The target was an acyl carrier protein from Sporichthya, a member of the family that carries growing acyl chains between enzymes. The site was a mostly helical surface with some adjoining loop residues, mixing hydrophobic and acidic side chains.

Target sequence: MTTDARISADAEVLDVVRRLITEVVGEEYLLDLEIGRETSFEDDLEMESIEFVKFGSRLTAHYGGGVDFAAFLADKDLDEIIEMRVGTVVDYVIAATS

Starting nanobody (VHH): EVQLVESGGGLVQPGGSLRLSCAASGSRFVILTQAWYRQAPGKGRELVAGIRLFKRTNYADSVKGRFTISRDNAKNTLYLQMNSLRPEDTAVYYCAFEVLEVDLHSIYDYWGQGTLVTVSS

Predicted starting complex, target first:
Amino acid sequence: MTTDARISADAEVLDVVRRLITEVVGEEYLLDLEIGRETSFEDDLEMESIEFVKFGSRLTAHYGGGVDFAAFLADKDLDEIIEMRVGTVVDYVIAATS
Amino acid sequence: EVQLVESGGGLVQPGGSLRLSCAASGSRFVILTQAWYRQAPGKGRELVAGIRLFKRTNYADSVKGRFTISRDNAKNTLYLQMNSLRPEDTAVYYCAFEVLEVDLHSIYDYWGQGTLVTVSS
């Protein structure tokens, strides 16, 4: 995989993740927030648990068979989930869809 | 399936302290909400304290300042530190977890069997 293909995949997955987050939390709650790899689900997005589950379900539905976000979360302890950033999800999707 | 096991109940004098524990075990799950409820004789079950996946806690007004909910995230164990206990705190205490069952892609509530706390002279 070339460097250009990797940069393109990273940008493409991040755009999907942004869209799915926006669908779940609503545009009005994101007005002054740029979602990037360093964005925290808890501290920056202030997601409720049900919103996080909805996001994961939509992510899994979008990418299909290689991506199972609930299974991904189940391998982590709660501290890892609480501290999770958008970039961790992007990296997972790239790895699961390669 | 998730199983919850409470421990730490007992008999204590007014003004005393107890620490309740609730350990979760089972197949693949993700914890979303953890809570302690209590049920005194002849009364309905009431929420005592809760904690969400993303560190939002809430307490019943009757226990604020006296009880502290906490968790050990590495061990999937929930705690309730009960200080300055009063006779009206006498109840069976239940832990409850709201979890995402990975294989079922569904959210379920699980309850422990309860642990008795008696506050009496």

All structures here were modelled, and all binding outcomes were predicted from those models rather than measured. Numbering runs sequentially along each chain, with no antibody scheme, and mutations always refer to the binder.

In the starting model, CDR1 placed Val30 against target Leu73 and Ala74, Ile31 against target Leu78, and Leu32 against target Val53, with a backbone hydrogen bond from Leu32 to target Ser49. In CDR2, Leu53 met target Ile81, Phe54 lay among target Glu42, Met47, Phe52 and Ile82, Lys55 leaned on target Ile82, and Arg56 hydrogen-bonded to the backbone of target Glu46. Framework Asn73 reached target Leu78 and Asp79, while Leu100 and Val102 of CDR3 together covered target Ala70 and Ala71.

The first mutant, N58E with E101L, was favored by the calculation over the start and became the working design. Neither position 58 in CDR2 nor position 101 in CDR3 held a consistent contact with the target before or after, so the contacts did not explain the gain.

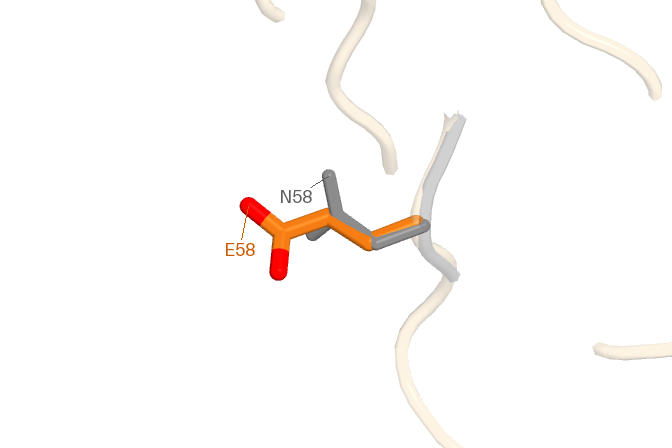
N58E, with the old side chain gray and the new one orange; target residues, blue in close-ups, are too distant to appear here. Each close-up shows one of several predicted models, with close polar atoms joined by dashes; some don't hold up in repeat predictions, and the text doesn't count them.

T33D was predicted to be beneficial and was carried forward. In CDR1, Thr33 had lacked a stable partner, whereas Asp33 hydrogen-bonded to target Ser49, a carboxylate being a good acceptor for a serine hydroxyl. Binder Leu53 also gained packing against target Phe52 and Leu78, and binder Phe54 against target Phe41, suggesting that the new bond helped seat CDR2.

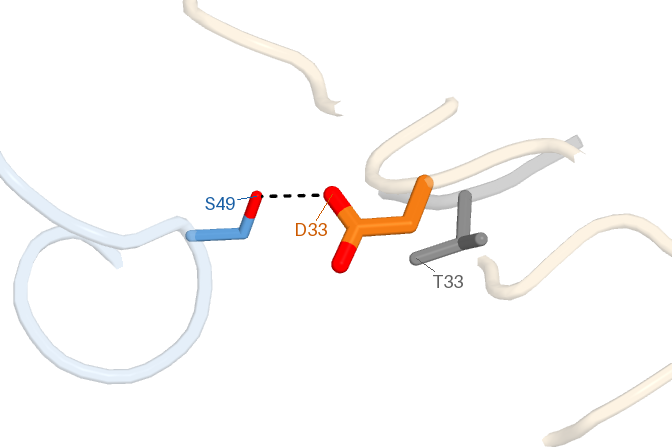
T33D beside target Ser49.

R52L with F54H was strongly disfavored, leaving the working design unchanged. Binder Arg52 had formed a salt bridge with target Glu48, and binder Phe54 had nestled among target Phe41, Glu42, Met47, Phe52 and Ile82. The mutant could not be placed reliably on the target. Losing the charge pair or putting a smaller, more polar ring in a largely hydrophobic patch could each have been responsible.

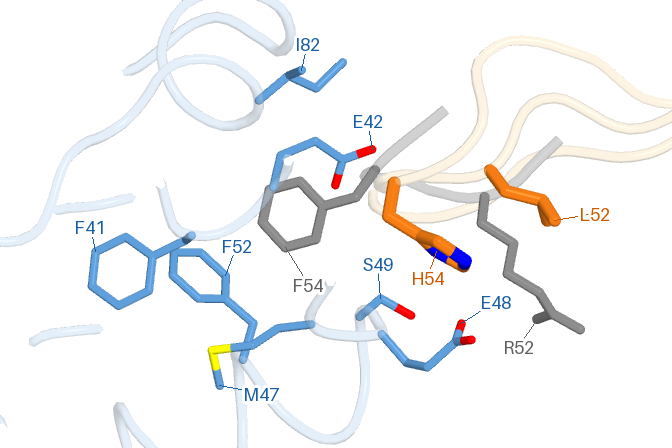
F54H and R52L, with target Phe41, Met47, Glu48, Phe52 and Ile82 among the residues shown.

The combination of R28D, D33E and I107V was predicted to be highly deleterious. Binder Arg28 had grazed target Ala71, Ala74 and Asp75, while Asp28 made no lasting contact. Glu33 only brushed target Ser49 where Asp33 had hydrogen-bonded, and position 107 in CDR3 stayed against target Val53. An overlong side chain at 33 and extra negative charge near an acidic surface were both plausible costs.

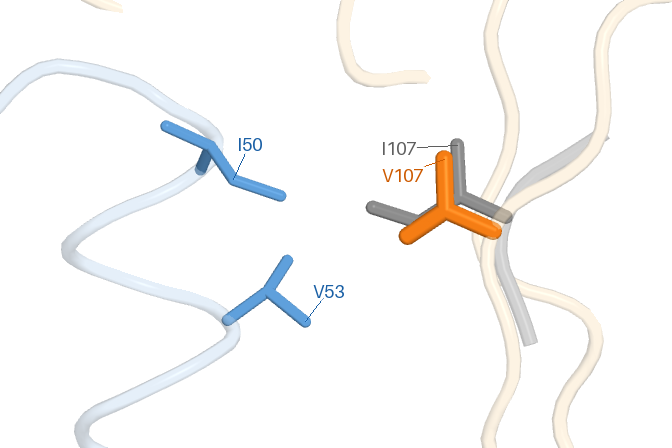
I107V near target Ile50 and Val53.

The calculation disfavored D33G with K55G. Gly33 gave up the hydrogen bond to target Ser49, although binder Leu32 gained a backbone bond to that serine. Lys55 had rested on target Glu42 and Ile82 and made a backbone hydrogen bond to Glu42, which Gly55 hardly reached. The salt bridge from binder Arg52 and some CDR2 packing also disappeared, perhaps because the glycines loosened the loops.

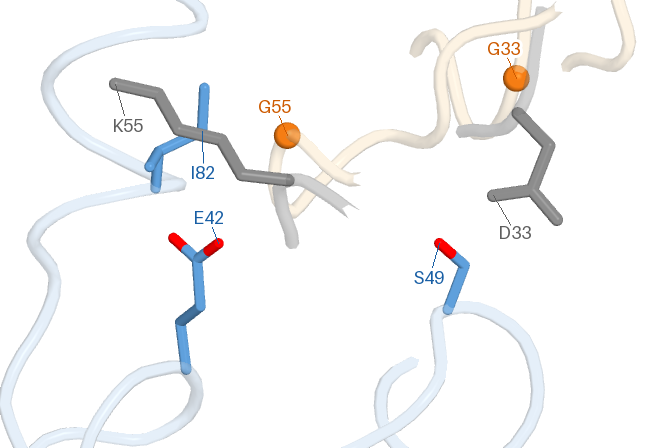
K55G and D33G with target Glu42, Ser49 and Ile82.

K55A, L104T and I107V together were favored, and all three entered the working design. Ala55 kept only a glancing contact with target Glu42, so the lysine's interactions appeared dispensable here. Position 104 in CDR3 had no persistent target contact in either form, and Val107 sat on target Val53 as isoleucine had. No new contact accounted for the improvement, and no single mutation could be credited.

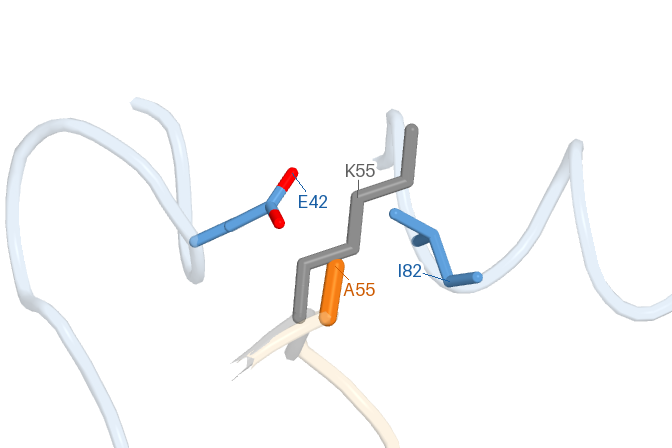
K55A next to target Glu42 and Ile82.

For L32Q, L53W and F54V, the prediction was strongly deleterious. Binder Leu32 had covered target Val53, and binder Leu53 had fitted among target Ser49, Phe52, Leu78 and Ile81, beside the patch occupied by binder Phe54. Modelling gave no dependable arrangement for the mutant complex. Making one hydrophobic residue polar, another much larger and the third smaller probably spoiled the fit, though their effects could not be separated.

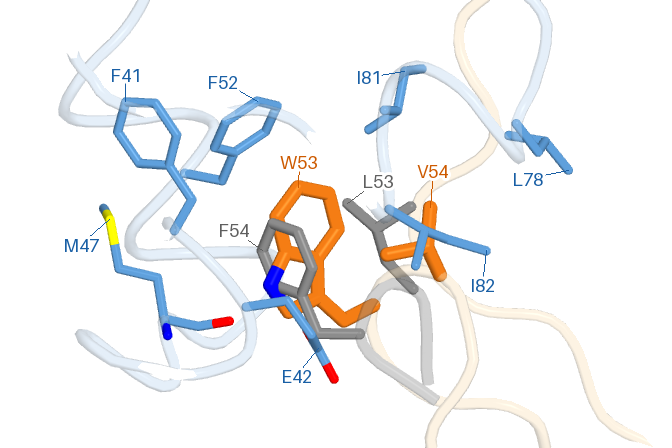
L53W and F54V amid target residues including Phe41, Met47, Phe52, Leu78 and Ile81.

R52D alone was disfavored by the calculation. The salt bridge to target Glu48 was gone, and Asp52 merely skimmed target Ser49. Binder Ile31 and Leu53 lost their packing on target Leu78, as did binder Phe54 on target Ile82. New contacts from binder Arg28 to target Ala71 and Ala74, and a backbone hydrogen bond from binder Leu53 to target Ser49, did not compensate. This suggested that the positive charge at 52 helped hold CDR2 in place.

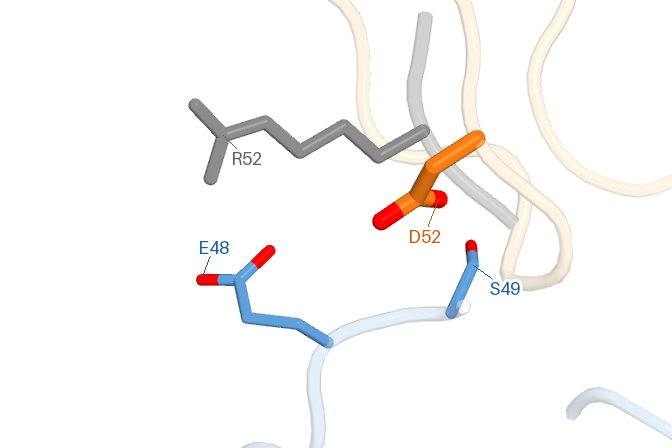
R52D with target Glu48 and Ser49.

Pairing R52D with T57I was predicted to be deleterious. Here Asp52 lay close to target Glu48, replacing an attractive charge pair with a presumably repulsive one. Neither threonine nor isoleucine at binder position 57 engaged the target consistently, and the surrounding contacts shifted as they had with R52D alone, so the charge reversal was the likely cause.

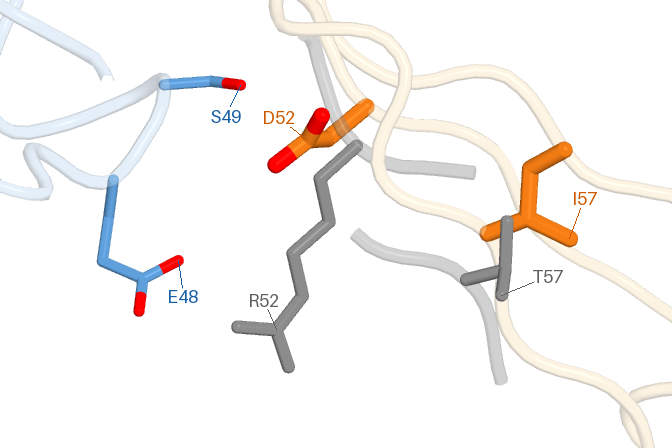
R52D and T57I, shown with target Glu48 and Ser49.

The mutant carrying F29V, L32M and F54L was heavily disfavored. Position 29 remained at the fringe by target Ala74, and Met32 kept target Val53 while adding Ser49. Leu54 retained target Glu42 and Met47 and reached Ile81, but let go of Phe41, Phe52 and Ile82. Packing on target Leu78 also passed from binder Ile31 and Leu53 to framework Arg71. Leucine may have been a poor substitute for a ring among aromatic neighbors, although it was not tested alone.

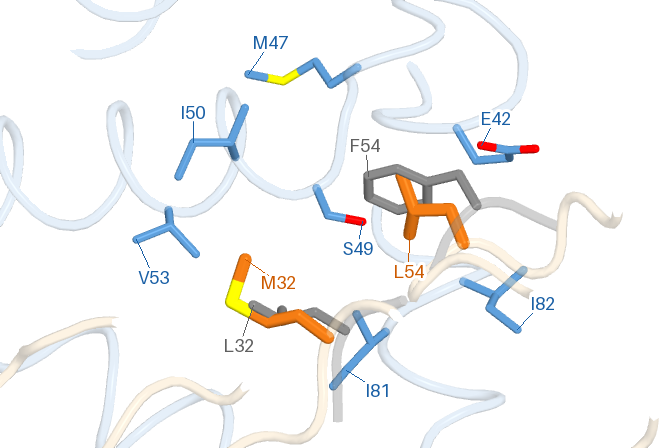
F54L and L32M, with target residues including Glu42, Met47, Ser49, Val53 and Ile81.

R52K, L53A and F54T were jointly predicted to be severely deleterious. No trustworthy bound model emerged, so it was unclear whether Lys52 could preserve the arginine's salt bridge to target Glu48. Alanine and threonine offer much less nonpolar surface than leucine and phenylalanine, which probably left CDR2 with too little to bury around target Phe52.

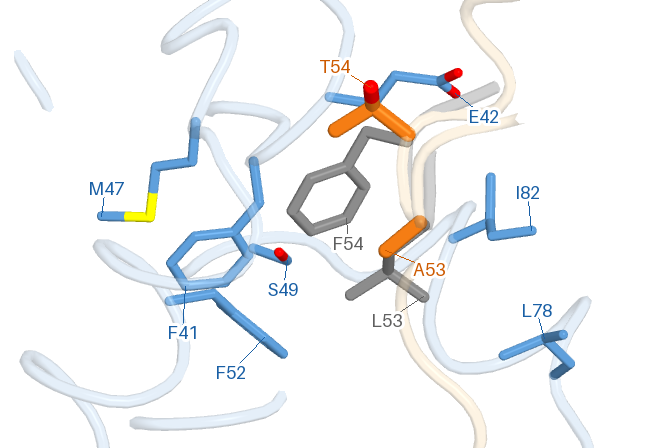
F54T and L53A overlaid on the working design's pose, with target residues including Phe41, Met47, Phe52, Leu78 and Ile82.

Q34T came out as essentially neutral in the calculation and was not adopted. Neither side chain at this CDR1 position had a regular target partner. Binder Leu53 lost its packing on target Leu78 while binder Arg71 gained it, and binder Leu100 picked up target Val53, changes that may have roughly cancelled.

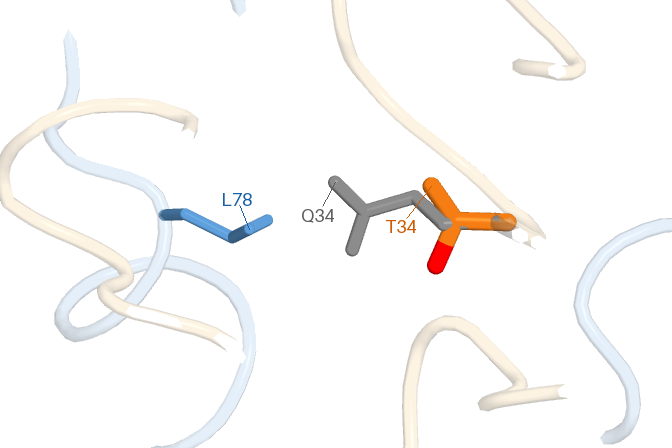
Q34T with target Leu78.

The calculation disfavored the set F29L, I31Y and E98D. Leu29 was as marginal to target Ala74 as phenylalanine had been. Tyr31 only grazed target Leu78, where Ile31 had packed, although binder Arg71 gained contact there. In CDR3, Glu98 had hydrogen-bonded to target Ser49 and Asp98 did not, presumably because it was too short. Either loss could have contributed.

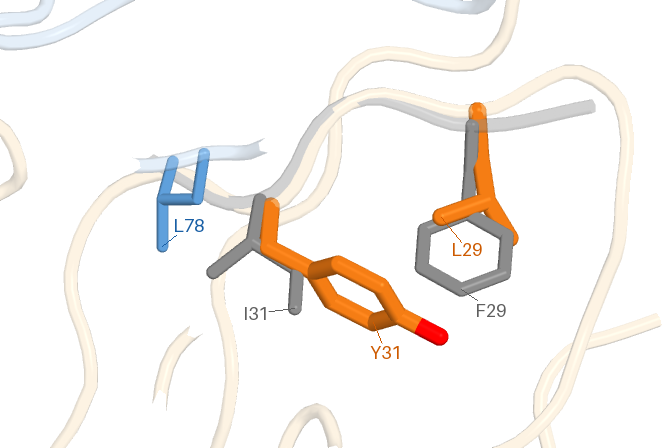
I31Y and F29L, shown with target Leu78.

H105G was predicted to be deleterious. His105 in CDR3 had hydrogen-bonded to Asp68 in a target loop, and glycine had no side chain to do so. Binder Ile31 also lost its packing on target Leu78, while binder Arg28 and Arg71 gained contacts. The missing hydrogen bond was the simplest explanation, possibly compounded by a more flexible CDR3.

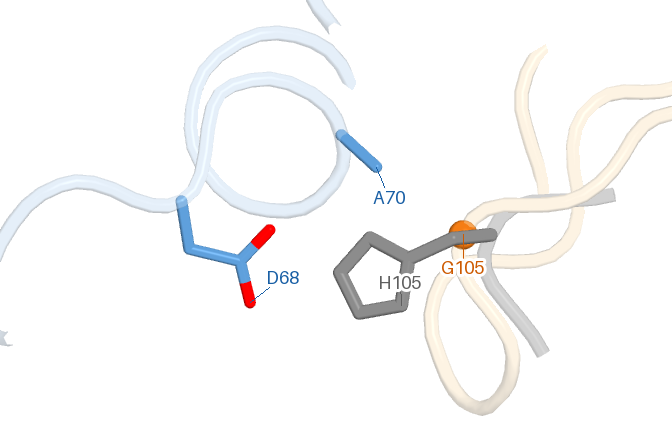
H105G near target Asp68 and Ala70.

V30M with D33A was strongly disfavored. The longer Met30 kept target Leu73 but traded Ala74 for target Phe52, and Ala33 could not hydrogen-bond to target Ser49. Binder Arg52 lost its salt bridge, and binder Leu53 came away from target Phe52 and Leu78. Methionine may have competed with that leucine for space while the alanine removed a polar anchor.

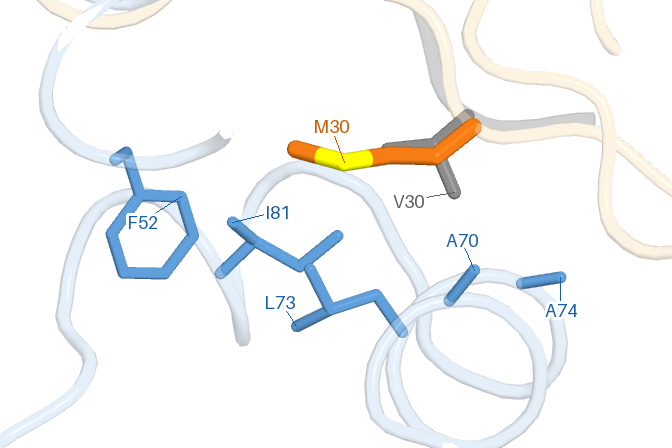
V30M among target Phe52, Ala70, Leu73, Ala74 and Ile81.

F29Y plus L53F was predicted to be highly deleterious. Tyr29 still only brushed target Ala74, and Phe53 met the same target residues as leucine had: Ser49, Phe52, Leu78 and Ile81. Binder Ile31 lost its hold on target Leu78, while binder Arg28 and Arg71 gained packing. The larger ring at 53 may have crowded the site, but the contacts did not explain so large a penalty.

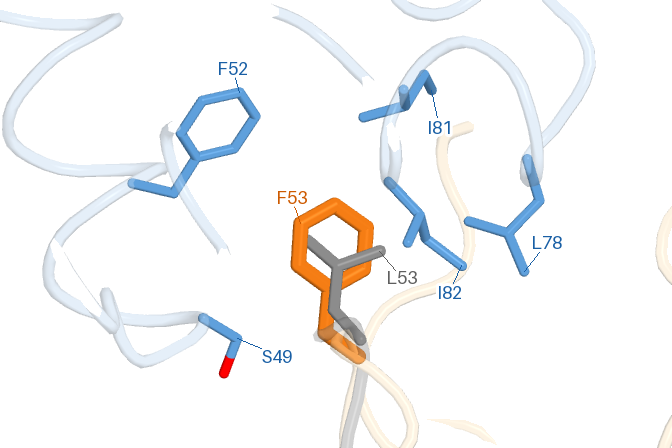
L53F among target Ser49, Phe52, Leu78, Ile81 and Ile82.

D33E combined with E98L was disfavored by the calculation. Both original side chains had hydrogen-bonded to target Ser49. Afterward Glu33 made only slight contact with it, and Leu98 just reached target Ile50. Binder Leu100 replaced Val107 against target Val53. Stripping the serine of these partners was a plausible cost, and again a glutamate at 33 did not reproduce the aspartate's bond.

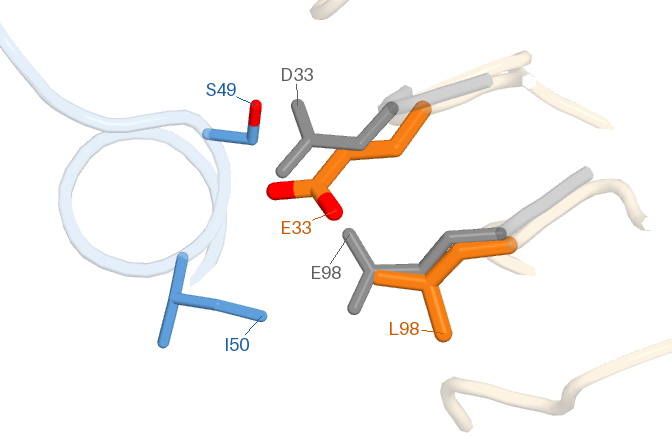
D33E and E98L beside target Ser49 and Ile50.

The prediction for F29I with L53F was deleterious. Ile29 stayed peripheral to target Ala74, and Phe53 kept the leucine's neighbors. Binder Ile31 again lost its packing on target Leu78, while binder Arg71 and Leu100 gained contacts. The penalty was milder than with F29Y, hinting that position 29 mattered despite its scant contact. Since both L53F mutants also replaced binder Phe29, crowding at 53 remained an inference.

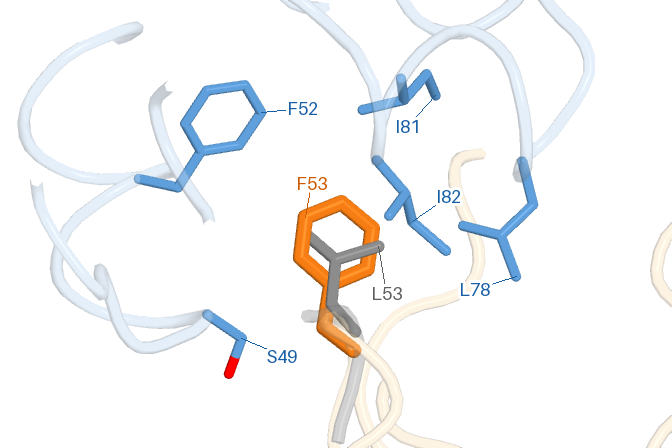
L53F in this mutant, with target Ser49, Phe52, Leu78, Ile81 and Ile82.

The best design overall carried T33D, K55A, N58E, E101L, L104T and I107V. The calculation strongly favored it over the starting nanobody, and its interface was predicted with confidence.

Final sequence: EVQLVESGGGLVQPGGSLRLSCAASGSRFVILDQAWYRQAPGKGRELVAGIRLFARTEYADSVKGRFTISRDNAKNTLYLQMNSLRPEDTAVYYCAFEVLLVDTHSVYDYWGQGTLVTVSS

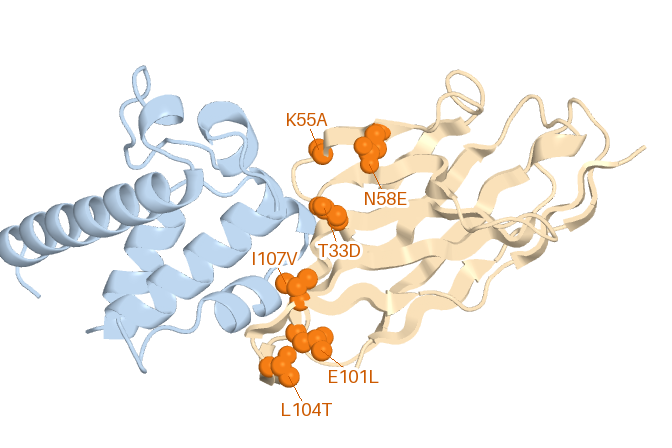
The final complex, with the target pale blue, the binder pale orange and side chains that differ from the start as orange spheres.

For this target, the predictions favored a hydrophobic center in CDR2, with an aromatic Phe54 against target Phe41, Met47, Phe52 and Ile82, and a medium-sized aliphatic Leu53 against target Phe52, Leu78 and Ile81. Aliphatic residues at binder positions 30, 31, 32, 100, 102 and 107 covered the neighboring helical surface, while alanine sufficed at 55.

Around that center, they favored polar side chains of suitable charge and reach: a short Asp33 and a longer Glu98 for target Ser49, a positive Arg52 for target Glu48, and His105 for target Asp68. Binder Arg56, bonded to target Glu46 and Glu48, and framework Asn73, bonded to target Asp79, also belonged to the interface but were never varied.

The clearest evidence came from single mutations at binder positions 33, 52 and 105, which argued for keeping the aspartate, avoiding an acid opposite target Glu48, and preserving the histidine. Combined mutations further suggested avoiding smaller or more polar residues at 54, large size changes at 53, and bulkier residues at 30 and 31.